Q: A phenylalanine on one of the target's helices faces the binder with an arginine and a lysine close by. The target is a polymerase beta nucleotidyltransferase domain-containing protein from the Parcubacteria group, and the binder is a 91-residue minibinder.

Target sequence: MKRQGAKKIIVTDTLKQDVKQALEPYQVQFAYVFGSAITGRMHDESDIDIAVFFSAYTLPRQRFKEHLSLHGALATAFKVPEESLDITILNNANILLKFVAISEGVVLYEKDHAKRVDFEMAVIRQRDDEQSYRLLSRQVFLQRLAKQSS

Starting binder: MSEEMRELVKEFYEGFAEYLAANGYEVKELELAEIKDAVIAFYNEVRREIPKGDEKYRSMVRLLKEIRDELWKVLKEAKLNGLDPLEVINR

Here is the predicted structure of the unmutated complex.
Amino acid sequence: MKRQGAKKIIVTDTLKQDVKQALEPYQVQFAYVFGSAITGRMHDESDIDIAVFFSAYTLPRQRFKEHLSLHGALATAFKVPEESLDITILNNANILLKFVAISEGVVLYEKDHAKRVDFEMAVIRQRDDEQSYRLLSRQVFLQRLAKQSS
Amino acid sequence: MSEEMRELVKEFYEGFAEYLAANGYEVKELELAEIKDAVIAFYNEVRREIPKGDEKYRSMVRLLKEIRDELWKVLKEAKLNGLDPLEVINR
Repeated sequence: MKRQGAKKIIVTDTLKQDVKQALEPYQVQFAYVFGSAITGRMHDESDIDIAVFFSAYTLPRQRFKEHLSLHGALATAFKVPEESLDITILNNANILLKFVAISEGVVLYEKDHAKRVDFEMAVIRQRDDEQSYRLLSRQVFLQRLAKQSS
Repeated sequence: MSEEMRELVKEFYEGFAEYLAANGYEVKELELAEIKDAVIAFYNEVRREIPKGDEKYRSMVRLLKEIRDELWKVLKEAKLNGLDPLEVINR
């Protein structure tokens, strides 16, 4: 029970420095923290929402493996269990999630300010044009989950 | 594990395997720590699909966390013993 419900994450210079050290070995270009961790409405079931953007040089298989390793690295920087982190790869996220991250998020890390601004401009432009897709099997699973939850 | 939980864990595992395959991996290619992180990552993908305005949101997430933890136990045992995860689930 001790690490549940971090009430609010304050993005201090110390946290940014710890995140910079944690992210330096990886191909991450910038990152945001967003969601309930920023609004201060965290509960026992709340996660710390982190969005990361990888360099275009990163091959898909490498990006996936780095995404896995980031759980440990960022858990150390935030001083939380890995299970408390929800780490999204912005490179292939749906447009709604990208927009929430840029509009409501706080910048944790950036290697190049201009690249982050270019991403934000592209997200705003893209939001006007796109829809998301989901797998049918996933929808069936969620329906069963809802039926069996009490 | 109850039969109800077993069916949920089995379905979750099947989605997890598809998630790995979509990223170019099979479970057996991953080290134990990577499997744990992959289960966490997949759990978060599925959780994000549950509408936060749903009145059952909290109970669904709580159950999904139980399923996540049970799948991790299954995958750990399977990896350590060289077993097929489905064999471990069906015990």

What are the comparisons based on?

A: Every structure and outcome is computed, with nothing measured in a lab. Each round mutates the best design so far and is compared with it.

Q: Is changing the binder's isoleucine 40 to leucine predicted to help it engage the target?

A: No, it is predicted to be detrimental. Ile40, in the second helix, packs against the target's His71, Glu82 and Glu83. The mutant cannot be placed reliably on the target. Leucine is the same size but branches differently, so shape probably matters here.

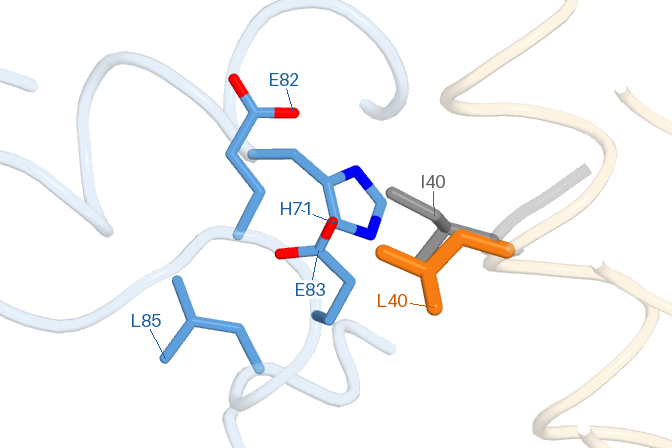
Isoleucine 40 to leucine, with the old side chain gray, the new one orange, and target His71, Glu82, Glu83 and Leu85 blue. Throughout, dashed lines are the polar contacts of just the one model drawn; only those that persist from model to model count as bonds in the text.

Q: What is the predicted outcome of asparagine 23 to isoleucine with valine 46 to glutamate?

A: A large reduction in modelled binding. Asn23, in the first helix, rests on target Phe64, while Val46, in the second, meets target Arg138 and Phe141. No dependable complex emerges. A charge beside Phe141 could be costly, but either mutation may be responsible.

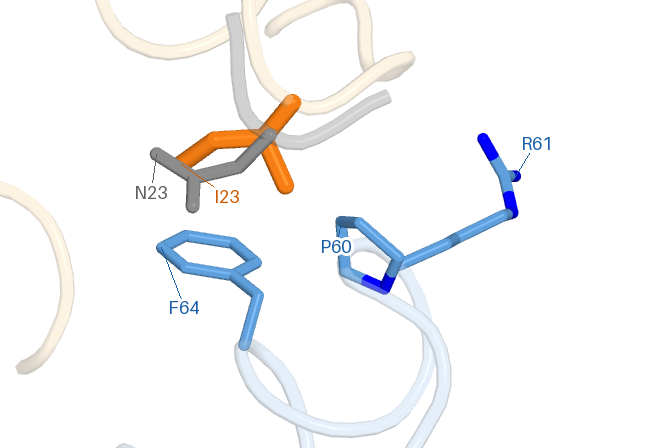
Asparagine 23 to isoleucine, near target Pro60, Arg61 and Phe64.

Q: Is predicted binding lower or higher after tyrosine 25 to glutamate?

A: Lower. From the loop after the first helix, Tyr25 hydrogen-bonds to the backbone of target Arg61 and lies against Arg61, Phe64 and Lys65. The mutant's position is uncertain. The positive neighbours might seem to suit glutamate, but charge apparently cannot replace what tyrosine supplies.

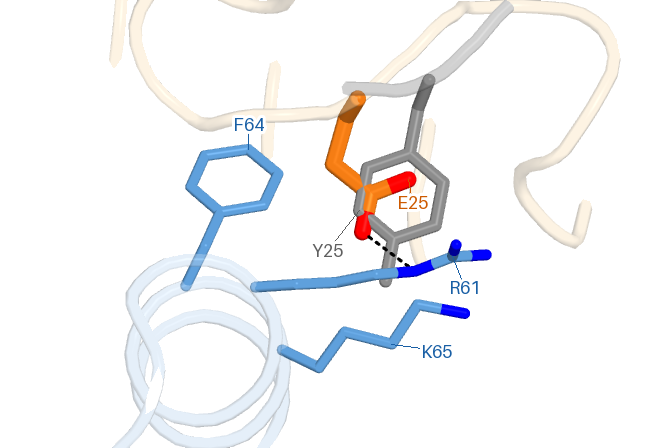
Tyrosine 25 to glutamate, beside target Arg61, Phe64 and Lys65.

Q: In which direction does asparagine 23 to glutamate push predicted binding?

A: Downward. Asn23 sets a neutral amide against target Phe64, and with glutamate the binder finds no convincing placement. A carboxylate is costly to strip of water, which may make it a poor neighbour for that ring.

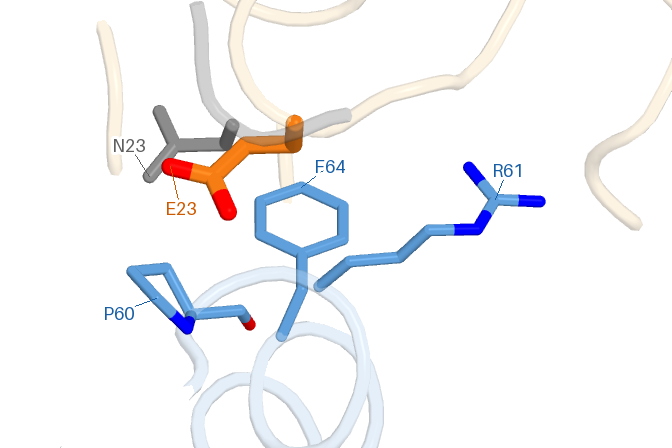
Asparagine 23 to glutamate, near target Pro60, Arg61 and Phe64.

Q: Should tyrosine 25 to serine with asparagine 44 to phenylalanine bind worse than the best design so far?

A: Yes, it is predicted to bind worse. Serine removes the ring that meets target Phe64. Asn44, in the second helix, touches target Asp86 and hydrogen-bonds to the backbone of Leu85, a bond phenylalanine's side chain cannot make. The complex is unresolved, and the two effects cannot be separated.

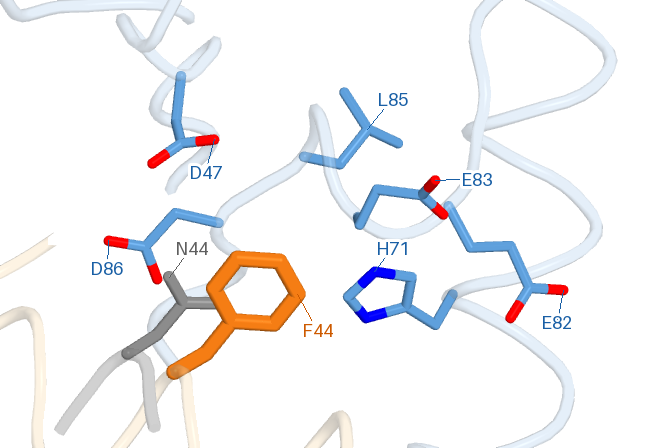
Asparagine 44 to phenylalanine, with target residues including Asp47, Leu85 and Asp86.

Q: Can glutamate 11 to leucine with lysine 65 to tryptophan be expected to benefit binding?

A: No, the predicted effect is harmful. Glu11, in the first helix, packs on target Phe141 and forms a salt bridge with Arg144. The binder's Lys65, in the third helix, only grazes target Glu45. Removing the bridging charge or adding bulk could matter, but there is no trustworthy arrangement to inspect.

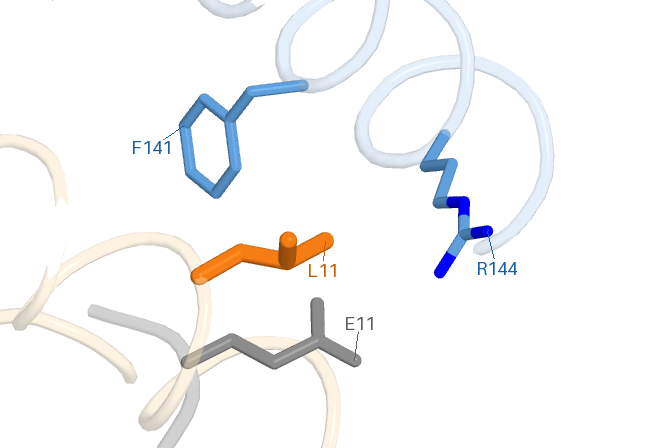
Glutamate 11 to leucine, beside target Phe141 and Arg144.

Q: What comes of tyrosine 25 to phenylalanine with phenylalanine 42 to leucine?

A: A reduction in predicted binding. Position 25 keeps its ring but loses the hydroxyl that can bond to target Arg61. Position 42, in the second helix, loses the ring lying against target Arg138. The mutant's placement is doubtful, and neither mutation is isolated.

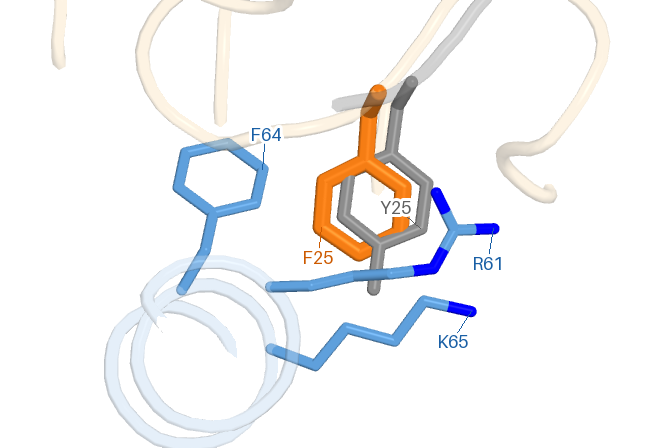
Tyrosine 25 to phenylalanine, beside target Arg61, Phe64 and Lys65.

Q: Is modelled binding lower or higher after alanine 38 to threonine?

A: It is predicted to be lower. Ala38, in the second helix, sits against target Leu68, and the threonine version has no clear docked position. Its branched, polar side chain may crowd the leucine, and threonine also suits helices less well.

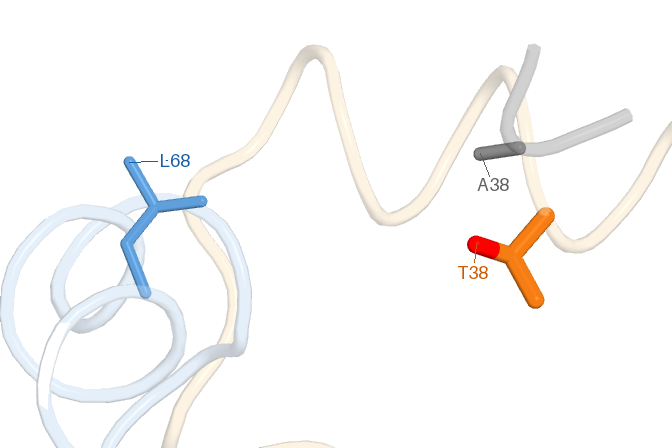
Alanine 38 to threonine, facing target Leu68.

Q: Which way do alanine 41 to glutamine and lysine 65 to tyrosine move predicted binding?

A: Downward. Ala41, in the second helix, lightly brushes target His67, Leu68 and His71, and the binder's Lys65 hardly reaches target Glu45. Such faint contacts do not explain the result. Crowding is possible, though the mutant complex is too uncertain to show it.

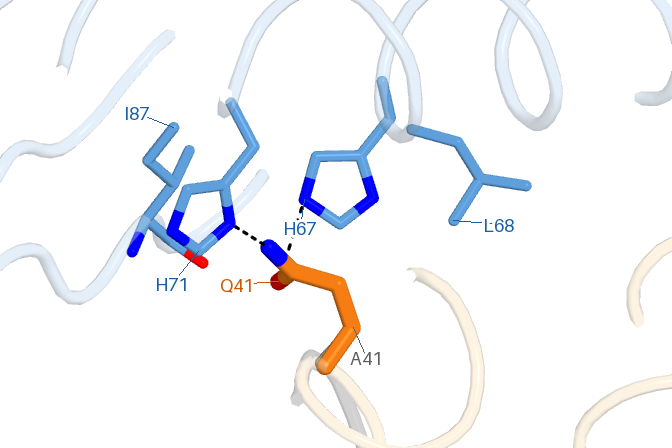
Alanine 41 to glutamine, near target His67, Leu68, His71 and Ile87.

Q: Should glycine 24 to serine with lysine 36 to leucine be expected to bind worse?

A: Yes, it is predicted to fall behind, and it has no reliable placement. Gly24, in the loop, hydrogen-bonds through its backbone to target Arg61, and serine may restrict that turn. Lys36, in the second helix, forms a salt bridge with target Glu83 that leucine cannot make. Either could contribute.

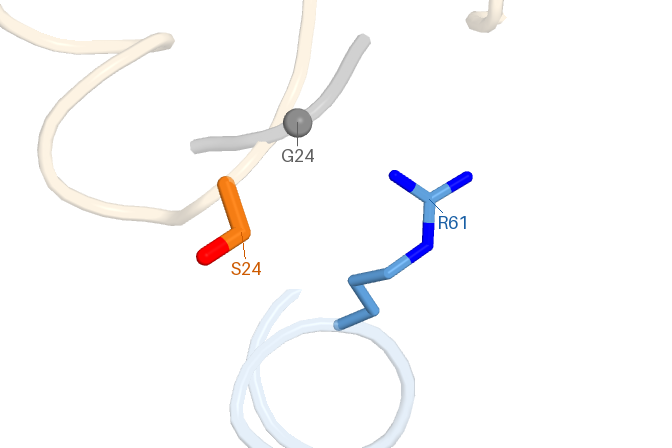
Glycine 24 to serine, beside target Arg61.

Q: Is phenylalanine 42 to tryptophan predicted to be beneficial?

A: No, it is detrimental in the prediction. Phe42 packs against target Arg138, and with tryptophan the complex is poorly defined. Aromatic rings often pair well with arginine, but this larger one may not fit. The starting binder remains the best design so far.

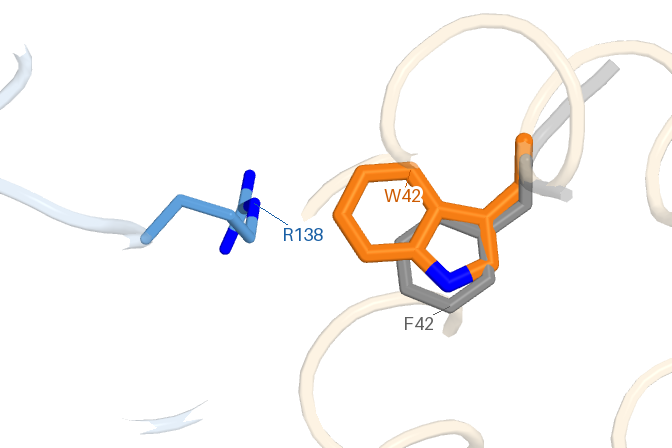
Phenylalanine 42 to tryptophan, facing target Arg138.

Q: What is the predicted outcome of aspartate 37 to arginine?

A: A large improvement in modelled binding. Asp37, in the second helix, packs on target Leu68 and His71 but holds a negative charge near Glu82. Arginine keeps that packing, adds packing and a salt bridge with Glu82, and hydrogen-bonds to the Leu68 backbone. The binder's Glu34 also gains contact with Leu68. Turning repulsion into attraction probably explains much of the gain, and Arg37 is carried forward.

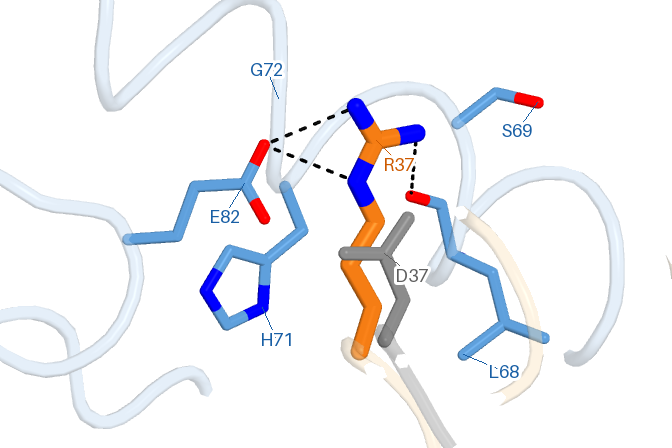
Aspartate 37 to arginine, with target residues including Leu68, His71 and Glu82.

Q: Is predicted binding lower or higher after arginine 37 to lysine with phenylalanine 42 to glutamate?

A: Much lower. Lysine keeps the positive charge but lacks the broad tip with which Arg37 can reach both target Glu82 and the Leu68 backbone. Glutamate removes the ring against target Arg138. No credible complex results, and lysine's share of the loss is unknown.

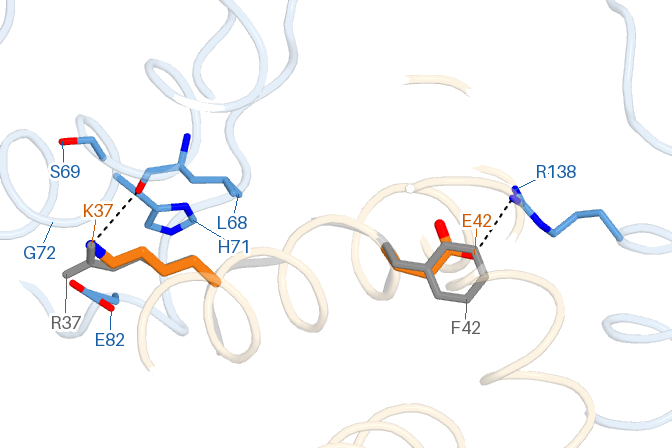
Arginine 37 to lysine and phenylalanine 42 to glutamate, with target residues including Leu68, Glu82 and Arg138.

Q: Where do phenylalanine 42 to tyrosine and arginine 48 to serine push predicted binding?

A: Downward. Phe42 meets target Arg138, while Arg48, in the second helix, forms a salt bridge with target Asp86 and packs on Leu97. Neither replacement keeps a consistent contact, and the changes spread. The binder's Asn44 switches its backbone partner from target Leu85 to Ile87, and its Arg47 switches from target Asp47 to Asp49. Its Lys65 gains a hydrogen bond to the backbone of target Glu45, while its Glu34 stops packing on target Lys65. The new bonds apparently fail to compensate.

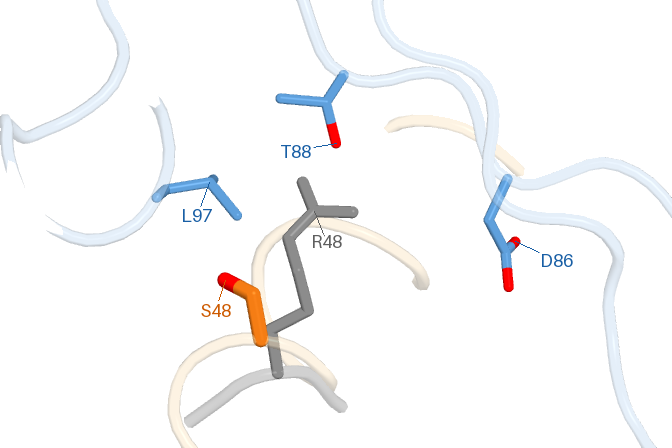
Arginine 48 to serine, near target Asp86, Thr88 and Leu97.

Q: Should leucine 30 to valine with isoleucine 40 to arginine bind worse than the best design so far?

A: Yes, it is predicted to bind far worse, with its position left in doubt. Leu30, in the loop, makes only slight contact with target Lys65, whereas Ile40 packs on target His71, Glu82 and Glu83. Arginine may fit badly despite the nearby acids. That agrees with the earlier leucine result, though valine could contribute.

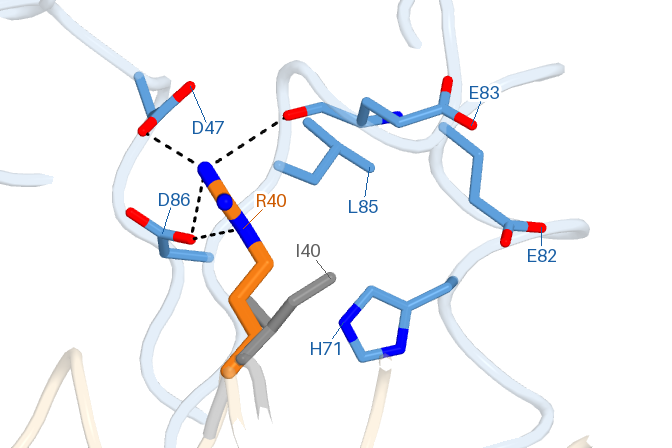
Isoleucine 40 to arginine, with target residues including His71, Glu82 and Glu83.

Q: Can asparagine 23 to glutamine with arginine 47 to lysine be expected to help?

A: No, the pair is predicted to be inconsequential. Gln23 still packs on target Phe64, and Lys47, in the second helix, keeps the salt bridges with target Asp47 and Asp86. Preserving a neutral amide and a positive charge seems sufficient. Neither mutation is carried forward.

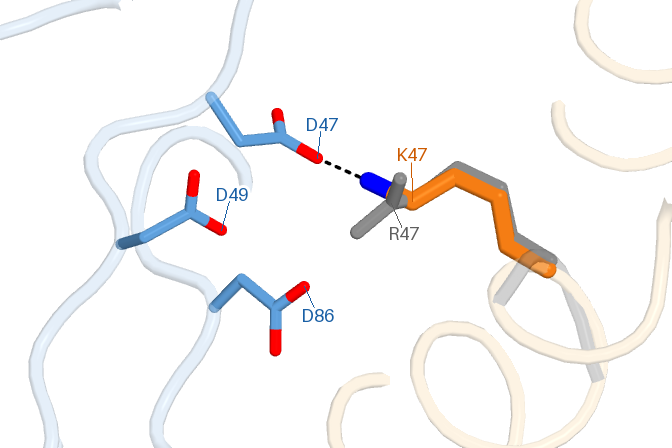
Arginine 47 to lysine, near target Asp47, Asp49 and Asp86.

Q: What is the outcome of asparagine 44 to tyrosine with leucine 63 to phenylalanine?

A: An improvement in predicted binding. Tyr44 trades the hydrogen bond to the backbone of target Leu85 for one to that of Glu83, and packs on Asp47, Leu85 and Asp86. Phe63, in the third helix, meets target Leu145, Gln148 and Ser149, as leucine does. The binder's Leu30 gains contact with target Leu68, while its Arg47 loses the bridge to Asp86. The rings may fill space better, but neither can take the credit alone. Both are kept.

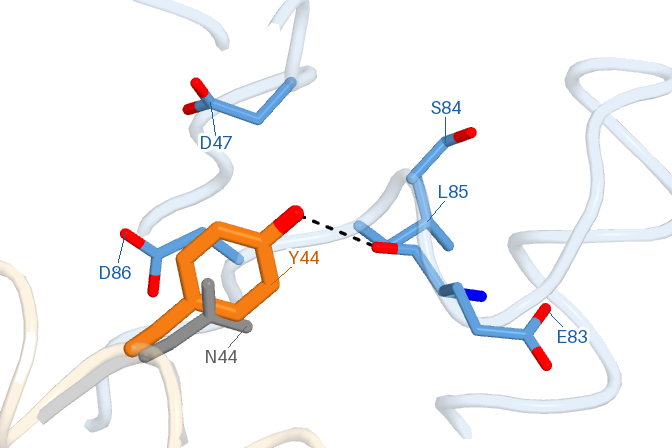
Asparagine 44 to tyrosine, with target residues including Asp47, Glu83, Leu85 and Asp86.

Q: Which design comes out best overall?

A: The one combining Arg37, Tyr44 and Phe63. It is predicted to bind far better than the start, and its interface is modelled with confidence.

Final binder: MSEEMRELVKEFYEGFAEYLAANGYEVKELELAEIKRAVIAFYYEVRREIPKGDEKYRSMVRFLKEIRDELWKVLKEAKLNGLDPLEVINR

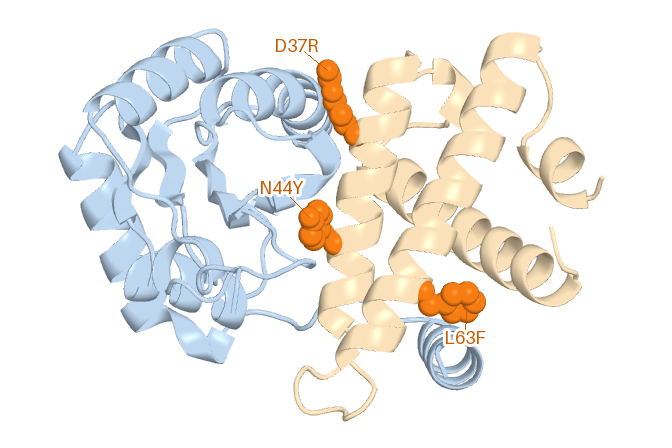
The final complex, with the target pale blue, the binder pale orange and the mutated side chains as orange spheres.

Q: What does this target want from a binder?

A: The predictions most clearly favor arginine at binder position 37, facing target Glu82. Around it they favor close fits: small Ala38 against target Leu68, Ile40 against His71, and Phe42 against Arg138. Target Phe64 is best met by Tyr25 and a neutral amide at 23, while binder Leu8, Phe12, Val46, Met60 and Leu64 cover the target helix bearing Phe141 and Leu145.

Tyr44 and Phe63 are favored as a pair. The best design also sets positive side chains at 36, 47 and 48 against target acids, and Glu11 against target Arg144, though none is tested alone. The predictions argue against acids at 23, 25 and 37, threonine at 38, leucine at 40 and tryptophan at 42. Where the binder already packs closely, they discourage giving up shape for an apparently matching charge.